# A nanobody against a Desulfobulbus DUF2281 protein

The starting design is a nanobody that sits against a helical surface of a DUF2281 domain-containing protein from Desulfobulbus, mostly through its first binding loop, CDR1. All structures and outcomes here are computed, not measured.

Target sequence: MTSTAKPATIINYDILEDLALFLEQYDQLTHEIQQAQVQLDSSPALDPGSPGYEKREEWRTWLHIQIQSKQKAREKLVTALRDQHIQIENLPE

Starting nanobody: QVQLVESGGALVQPGGSLRLSCAASGFLVFLHVLSWYRQAPGKEREWVAAINMATDATSYEDSVKGRFTISRDDARNTVYLQMNSLKPEDTAVYYCARSRRPTDPEPDYWGQGTQVTVSS

The two are predicted to dock like this:
């Protein structure tokens, strides 16, 4: 006789709603990082002296700063969750 | 169980200072907005200050800007309201409140309040 009953996993509803909110914020930051990377990839560096060189360098620098800032914000969210003794495995890069 | 517990209310003289605390538990505080409201006798409860716990962005009602500062202690899941240059019109019961998201500013949980009285 094989048993088909398994004990239930108990999940606190208030924490579940907060984890959904965490994922929402994490995903928004991930999307913004990806969009900024796409813009960076489509705006390659120009040779010095080329028309538009200074504007291109300013734009590329701004994108790098945005990517780094959002990566740090995303890491801060994960660290804050871990400080609450919650770790989510396999979060998208 | 979401809980917000205010403390630090007292009787102070005009021009004095006071720091209120709001200890939060039962939810992941860093995801939400915590705010201070106040209610003077016979008046409607009014918003005073807020902090987005995810971004550290703060905002203040015009009459308290420059005098009140909201801050946080993440290790204690606590926010503070530092009140300087207190005036008699600051007399009220002060409430800590939680809003689930910055895009939905209506509080969904309230503390019990702490009394601040500013008089000679």
């Amino acid at each position: 006789m094989t048993s088909t009953a398994k004990p239930a996993t108990i999940i606190n509803y208030d924490i579940l709603e907060d984890l959904a909110l965490f994922l929402e914020q994490y995903d928004q930051l991930t999307h913004e990082i990806q969009q900024a990377q796409v813009q960076l990839d489509s705006s390659p560096a120009l040779d010095p002296g080329s028309p538009g060189y200074e504007k291109r360098e300013e734009w590329r620098t701004w994108l790098h700063i945005q990517i780094q800032s959002k990566q740090k914000a995303r890491e801060k969210l994960v660290t804050a969750l871990r400080d609450q003794h919650i770790q989510i495995e396999n979060l998208p890069e | 169980q979401v809980q917000l517990v205010e403390s630090g209310g007292a009787l102070v003289q005009p021009g004095g200072s006071l720091r209120l605390s709001c200890a939060a538990s039962g939810f992941l505080v860093f995801l939400h907005v915590l705010s201070w409201y106040r209610q003077a006798p016979g008046k409607e409860r009014e918003w005073v200050a807020a902090i987005n716990m995810a971004t550290d962005a703060t905002s203040y009602e015009d009459s308290v800007k420059g005098r009140f500062t909201i801050s946080r202690d993440d290790a204690r899941n606590t926010v503070y309201l530092q009140m300087n240059s207190l005036k008699p019109e600051d007399t009220a019961v002060y409430y800590c409140a939680r809003s689930r998201r910055p895009t939905d500013p209506e509080p969904d949980y309230w503390g019990q309040g702490t009394q601040v009285t500013v008089s000679s």

Numbering runs sequentially along each chain, not by an antibody scheme. In CDR1, L28 lies against target I15, D18, Q84 and I86, while F30 nestles among target F22, L77, A80, L81 and Q84. Binder L31 touches target D18 and F22, and binder H32 hydrogen-bonds to that same aspartate. In CDR2, D56 forms a salt bridge with target K76. In CDR3, R100 hydrogen-bonds to the backbone of target E17, and R101 pairs with target E24. Every mutation below is in the binder.

1. How does A54→S/T58→I affect binding strength? Result: predicted binding strengthens, and both mutations carry forward. In CDR2, residue 54 only grazes target Q25 before and after, and neither residue at 58 makes lasting contact. The contacts don't explain the gain.

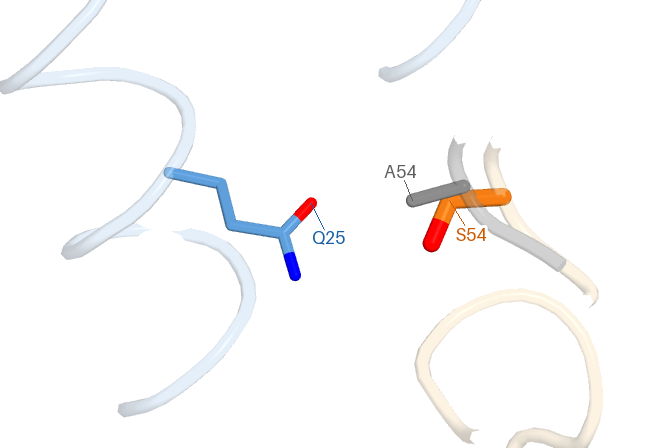
A54→S beside target Q25, with the old side chain gray, the new one orange and the target's residues blue. Here and below, any dashes link polar atoms that lie close in one sampled model; the text counts only contacts that most of the models share.

2. Would dropping L28→Y/F30→L mean missing a better binder? Result: no, predicted binding declines sharply. Both original residues rest on the target's hydrophobic patch, and the variant has no reliable placement. Tyrosine may crowd one site or leucine underfill the other, but this step can't separate them.

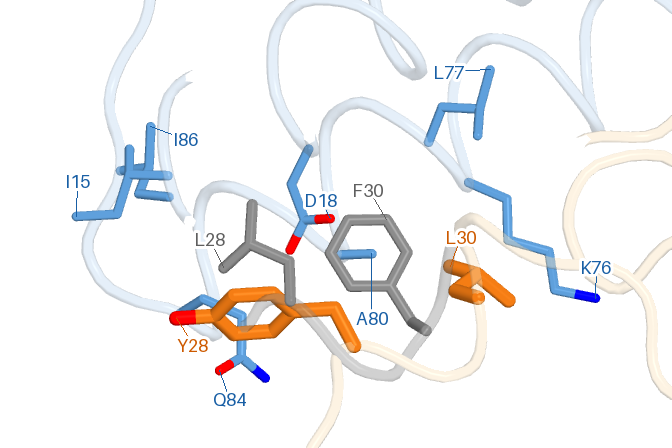
L28→Y/F30→L with target I15, D18, L77, A80 and Q84.

3. Does G26→L/F27→P give the target a stronger partner than the best design so far? Result: no, a much weaker one is predicted. Binder G26 only brushes target D14 and I15, and binder F27 target I15 and D18, yet the variant can't be placed confidently. Losing a flexible glycine and adding a rigid proline may distort CDR1.

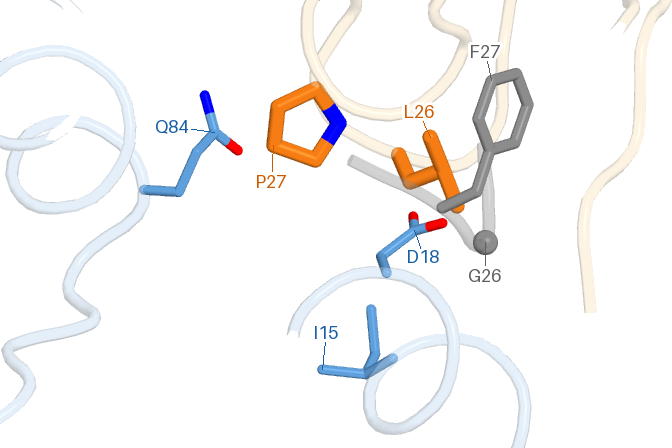
G26→L/F27→P laid onto the earlier design's pose, with target I15, D18 and Q84.

4. Is L28→H likely to hurt the interaction? Result: yes, it is predicted to hurt badly. Leucine covers target I15 and I86 while its backbone bonds to target D18, whereas histidine yields no dependable pose. A polar ring probably suits these greasy neighbors poorly.

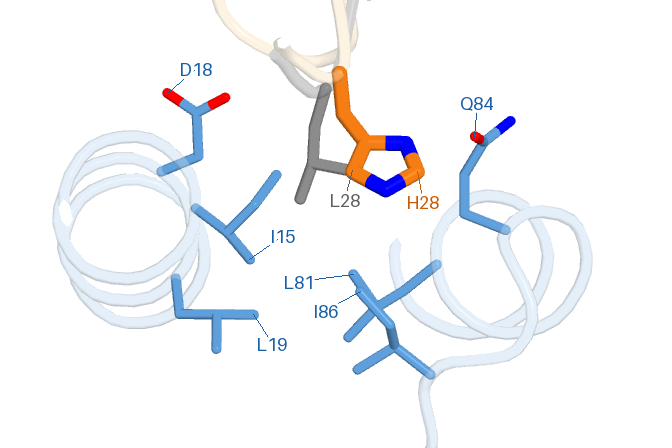
L28→H laid onto the earlier design's pose, with target I15, D18, Q84 and I86.

5. What does H32→Y do to binding strength? Result: computed binding increases, and Y32 is kept. Tyrosine preserves the hydrogen bond to target D18 and adds packing against target L21, so its longer ring appears to serve both polar and nonpolar neighbors. CDR3 adjusts too: R98 and R100 gain salt bridges to target E17, though binder D108 now sits near that like charge. R100 loses its bond to the target backbone, and R101 leaves target L21.

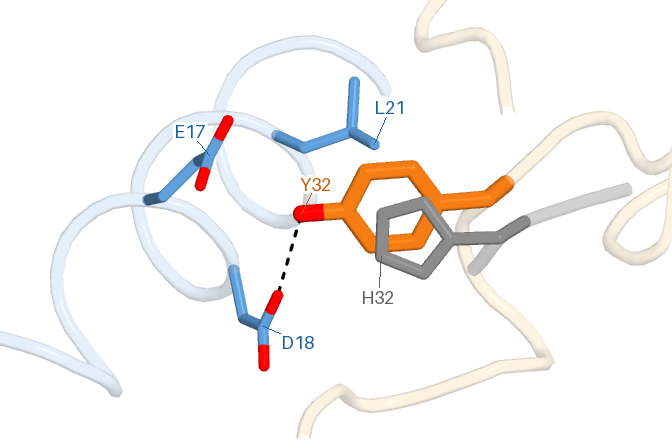
H32→Y with target E17, D18 and L21.

6. Would skipping F27→N/F30→L mean overlooking a better binder? Result: no, modelled binding falls steeply. Binder F27 scarcely meets target D18, but F30 presses against target L77, A80 and L81, and the variant finds no convincing pose. F30→L also appears in step 2, which casts suspicion on losing that ring without isolating it.

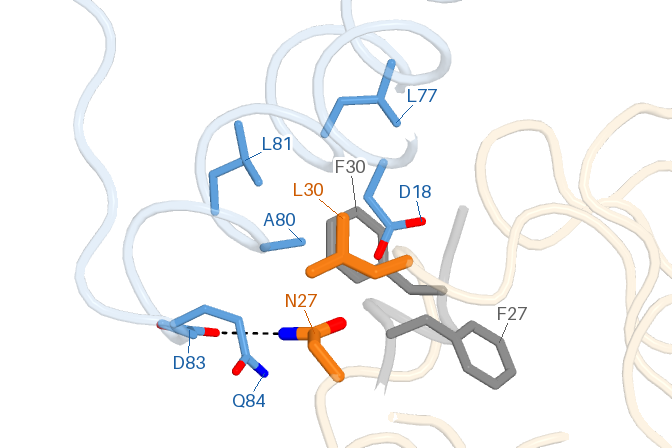
F27→N/F30→L with target D18, L77, A80 and L81.

7. Does S54→W make a stronger partner for the target? Result: no, a far weaker one is expected. In the best design so far, S54 now hydrogen-bonds to target Q25. With tryptophan the placement is uncertain, plausibly because a bulky ring can't fit where the small hydroxyl sits.

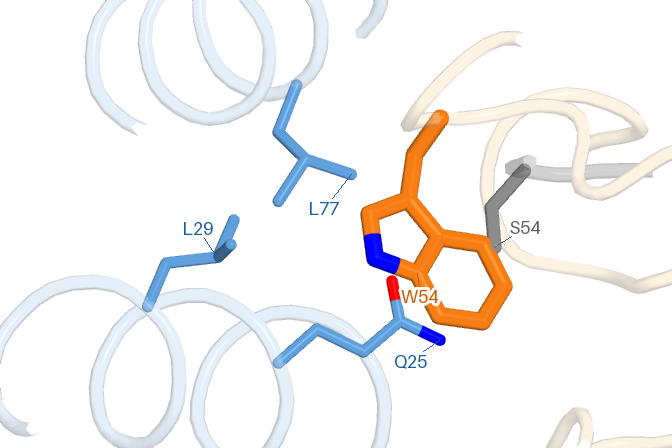
S54→W with target Q25, L29 and L77.

8. Is F30→W/R100→Y likely to harm the interaction? Result: yes, the predicted harm is large. No trustworthy pose emerges. Tryptophan may be too big for F30's place on target L77, A80 and L81, and tyrosine lacks the charge behind R100's salt bridge to target E17. Either could be responsible.

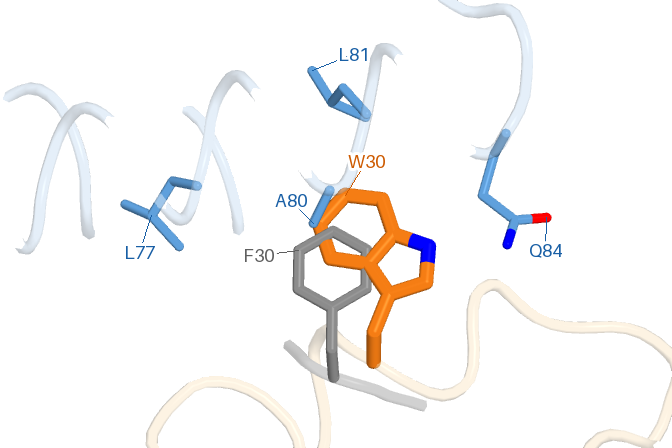
F30→W with target L77, A80, L81 and Q84.

9. What is the impact of L31→M/R101→D? Result: predicted binding strength decreases greatly. Binder L31 fits against target D18, L21 and F22, and binder R101 pairs with target E24. The variant's contacts can't be read reliably, but aspartate would face a like charge, and flexible methionine may pack less snugly than leucine.

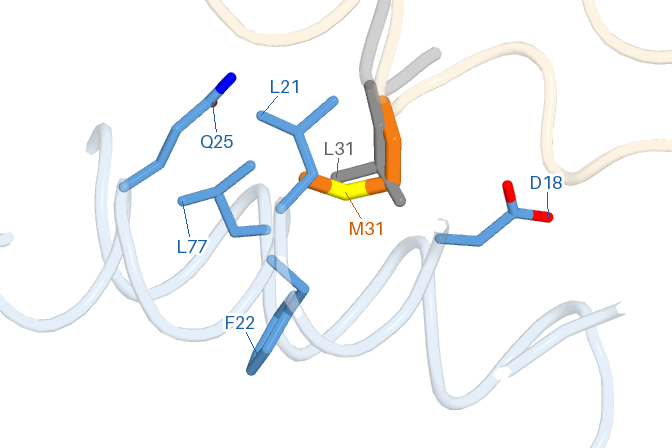
L31→M with target D18, L21, F22 and Q25.

10. Would leaving out R100→W/R101→H cost us a better binder? Result: no, computed binding is far weaker. The arginines' salt bridges to target E17 and E24 vanish: W100 just skims target L21, and H101 holds no steady contact. Binder R98 also loses its bridge to target E17. Although binder D108 no longer sits near that glutamate, CDR3 seems to lose much more attraction than repulsion.

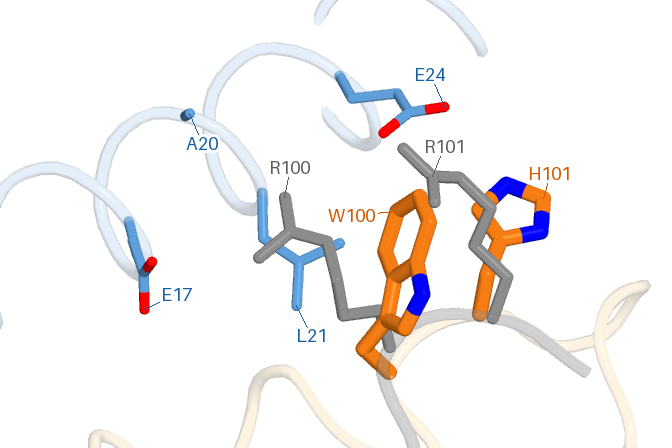
R100→W/R101→H with target E17, A20, L21 and E24.

11. Does R101→H/P105→T give the target a stronger partner? Result: yes, a stronger one is predicted, and both mutations carry forward. H101 still lies against target E24, with a hydrogen bond replacing the salt bridge. Residue 105 has no lasting contact either way, though removing proline could relax CDR3, so neither mutation gets sole credit. Histidine's acceptance here suggests that R100→W is the larger problem in step 10.

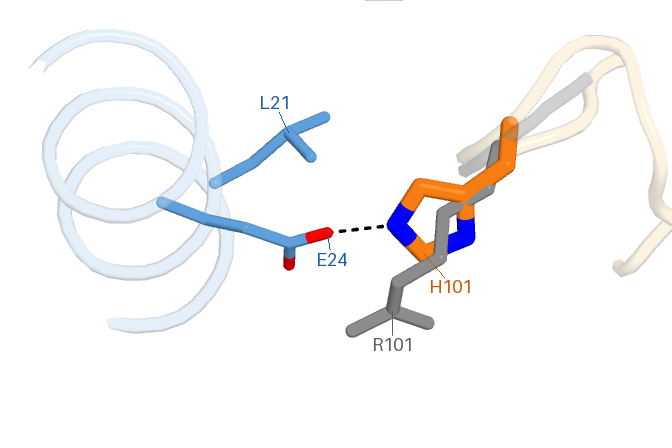
R101→H with target L21 and E24.

12. Is Y32→H/S54→A likely to hurt the interaction? Result: yes, the modelled interaction suffers greatly. H32 keeps the hydrogen bond to target D18 but lacks tyrosine's packing on target D18 and L21, while alanine loses serine's bond to target Q25. Binder L31 also lets go of target L21, and H101 of target E24. New contacts from L28 to target I86 and from F30 to target Q84 apparently don't compensate.

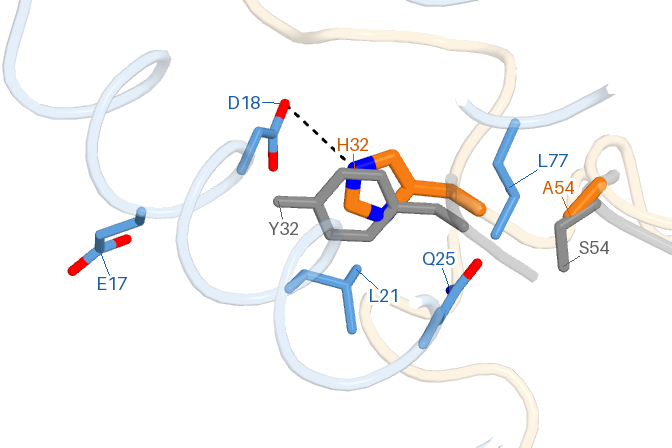
Y32→H/S54→A with target E17, D18, L21 and Q25.

13. How does L28→K change binding strength? Result: predicted binding drops sharply. Leucine rests on target I15, D18 and Q84, and the lysine variant has no credible pose. Even with an aspartate nearby, partly burying a charge probably costs more than pairing could return.

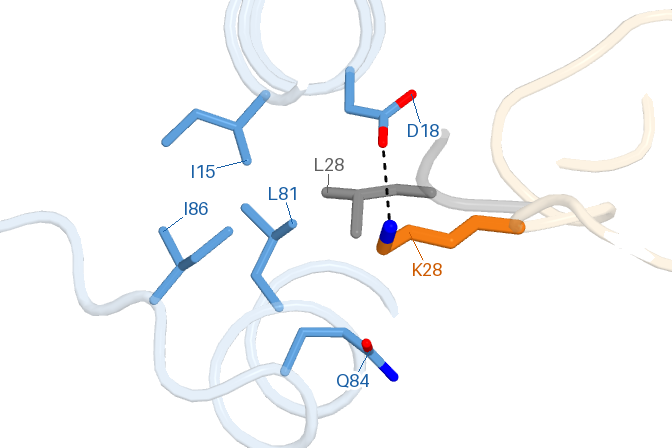
L28→K with target I15, D18, L81, Q84 and I86.

14. Would passing over R98→W/R100→Q mean missing a better binder? Result: no, expected binding declines heavily. Both arginines form salt bridges with target E17. W98 makes no stable contact, while Q100 hydrogen-bonds to that glutamate and stays against target L21. A neutral bond seems a poor substitute for the positive charges.

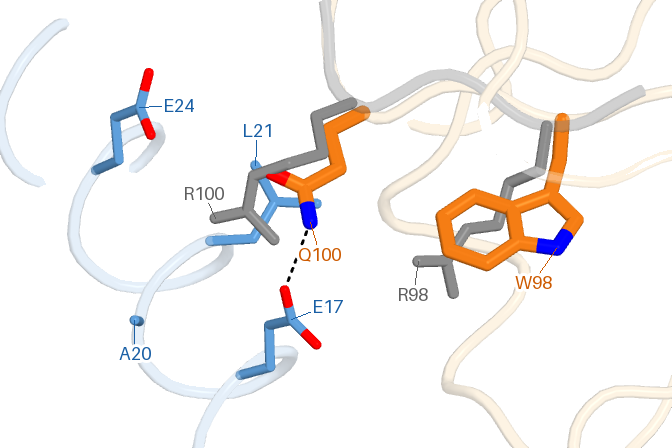
R98→W/R100→Q with target E17, A20, L21 and E24.

15. Does L28→Q/S54→G offer the target a stronger partner? Result: no, the prediction is a much weaker one. The variant can't be positioned with confidence. Glutamine puts a polar amide where leucine meets target I15, and glycine removes the hydroxyl that bonds to target Q25, so both may contribute.

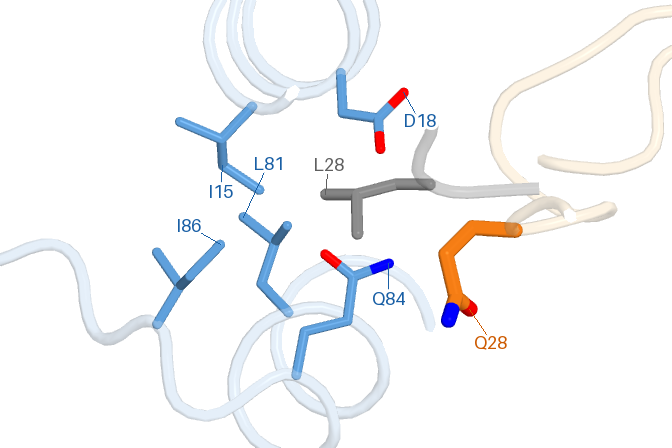
L28→Q with target I15, D18, L81, Q84 and I86.

16. Is H101→N likely to weaken the interaction? Result: yes, it is predicted to weaken it. Histidine leans on target E24 and hydrogen-bonds to it, whereas asparagine makes no steady contact, perhaps because it is too short. Binder R100 picks up a salt bridge to that glutamate, apparently without making up the difference.

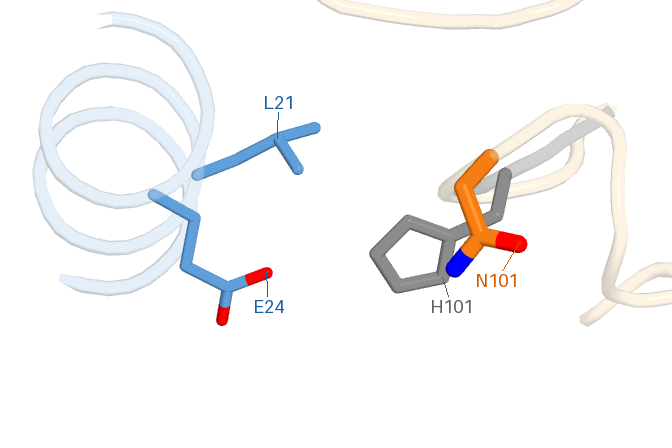
H101→N with target L21 and E24.

17. What effect does L28→Y/R98→H have on binding strength? Result: computed binding decreases steeply. Leucine's fit against target I15, D18 and Q84 and arginine's bridge to target E17 give way to an uncertain pose. Tyrosine may be too bulky, and mostly neutral histidine may pair poorly with that glutamate.

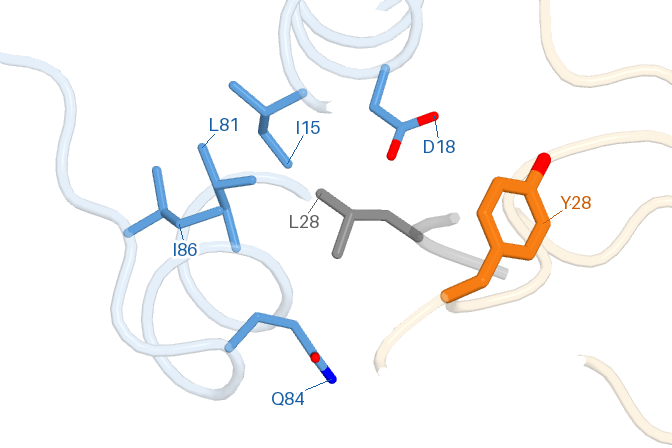
L28→Y laid onto the earlier design's pose, with target I15, D18, Q84 and I86.

The best design overall comes from step 11 and carries H32→Y/A54→S/T58→I/R101→H/P105→T. It is predicted to bind far better than the start, with moderate confidence in the modelled interface.

Final nanobody: QVQLVESGGALVQPGGSLRLSCAASGFLVFLYVLSWYRQAPGKEREWVAAINMSTDAISYEDSVKGRFTISRDDARNTVYLQMNSLKPEDTAVYYCARSRHPTDTEPDYWGQGTQVTVSS

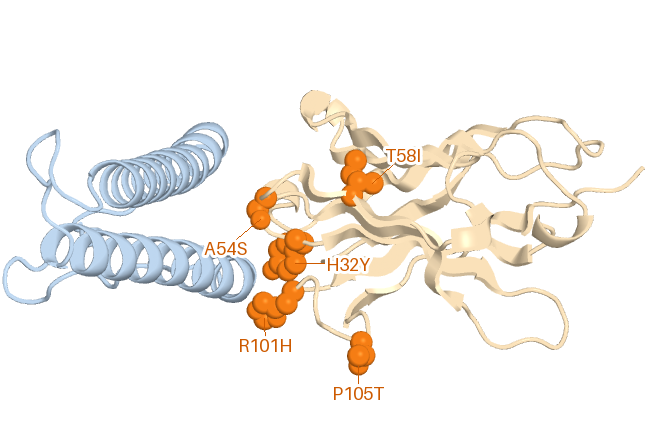
The final complex, with the target pale blue, the binder pale orange and side chains that differ from the start as orange spheres.

For this target, the predictions favor a hydrophobic CDR1: leucine at 28 against target I15, phenylalanine at 30 on target L77, A80 and L81, and leucine at 31 against target L21 and F22. The evidence is firmest at 28, since 30 and 31 change only alongside other positions. At 32 they favor tyrosine, which both bonds to target D18 and covers target L21.

Around that core, they favor polar partners: a small serine at 54 for target Q25, arginines at 98 and 100 for target E17, and a side chain at 101 that reaches target E24, as histidine or arginine can. Binder D56 pairs with target K76 but is never varied. The predictions argue against polar, charged or bulky replacements at 28, a large ring at 54, stiffening the start of CDR1, and stripping the positive charge that faces target E17.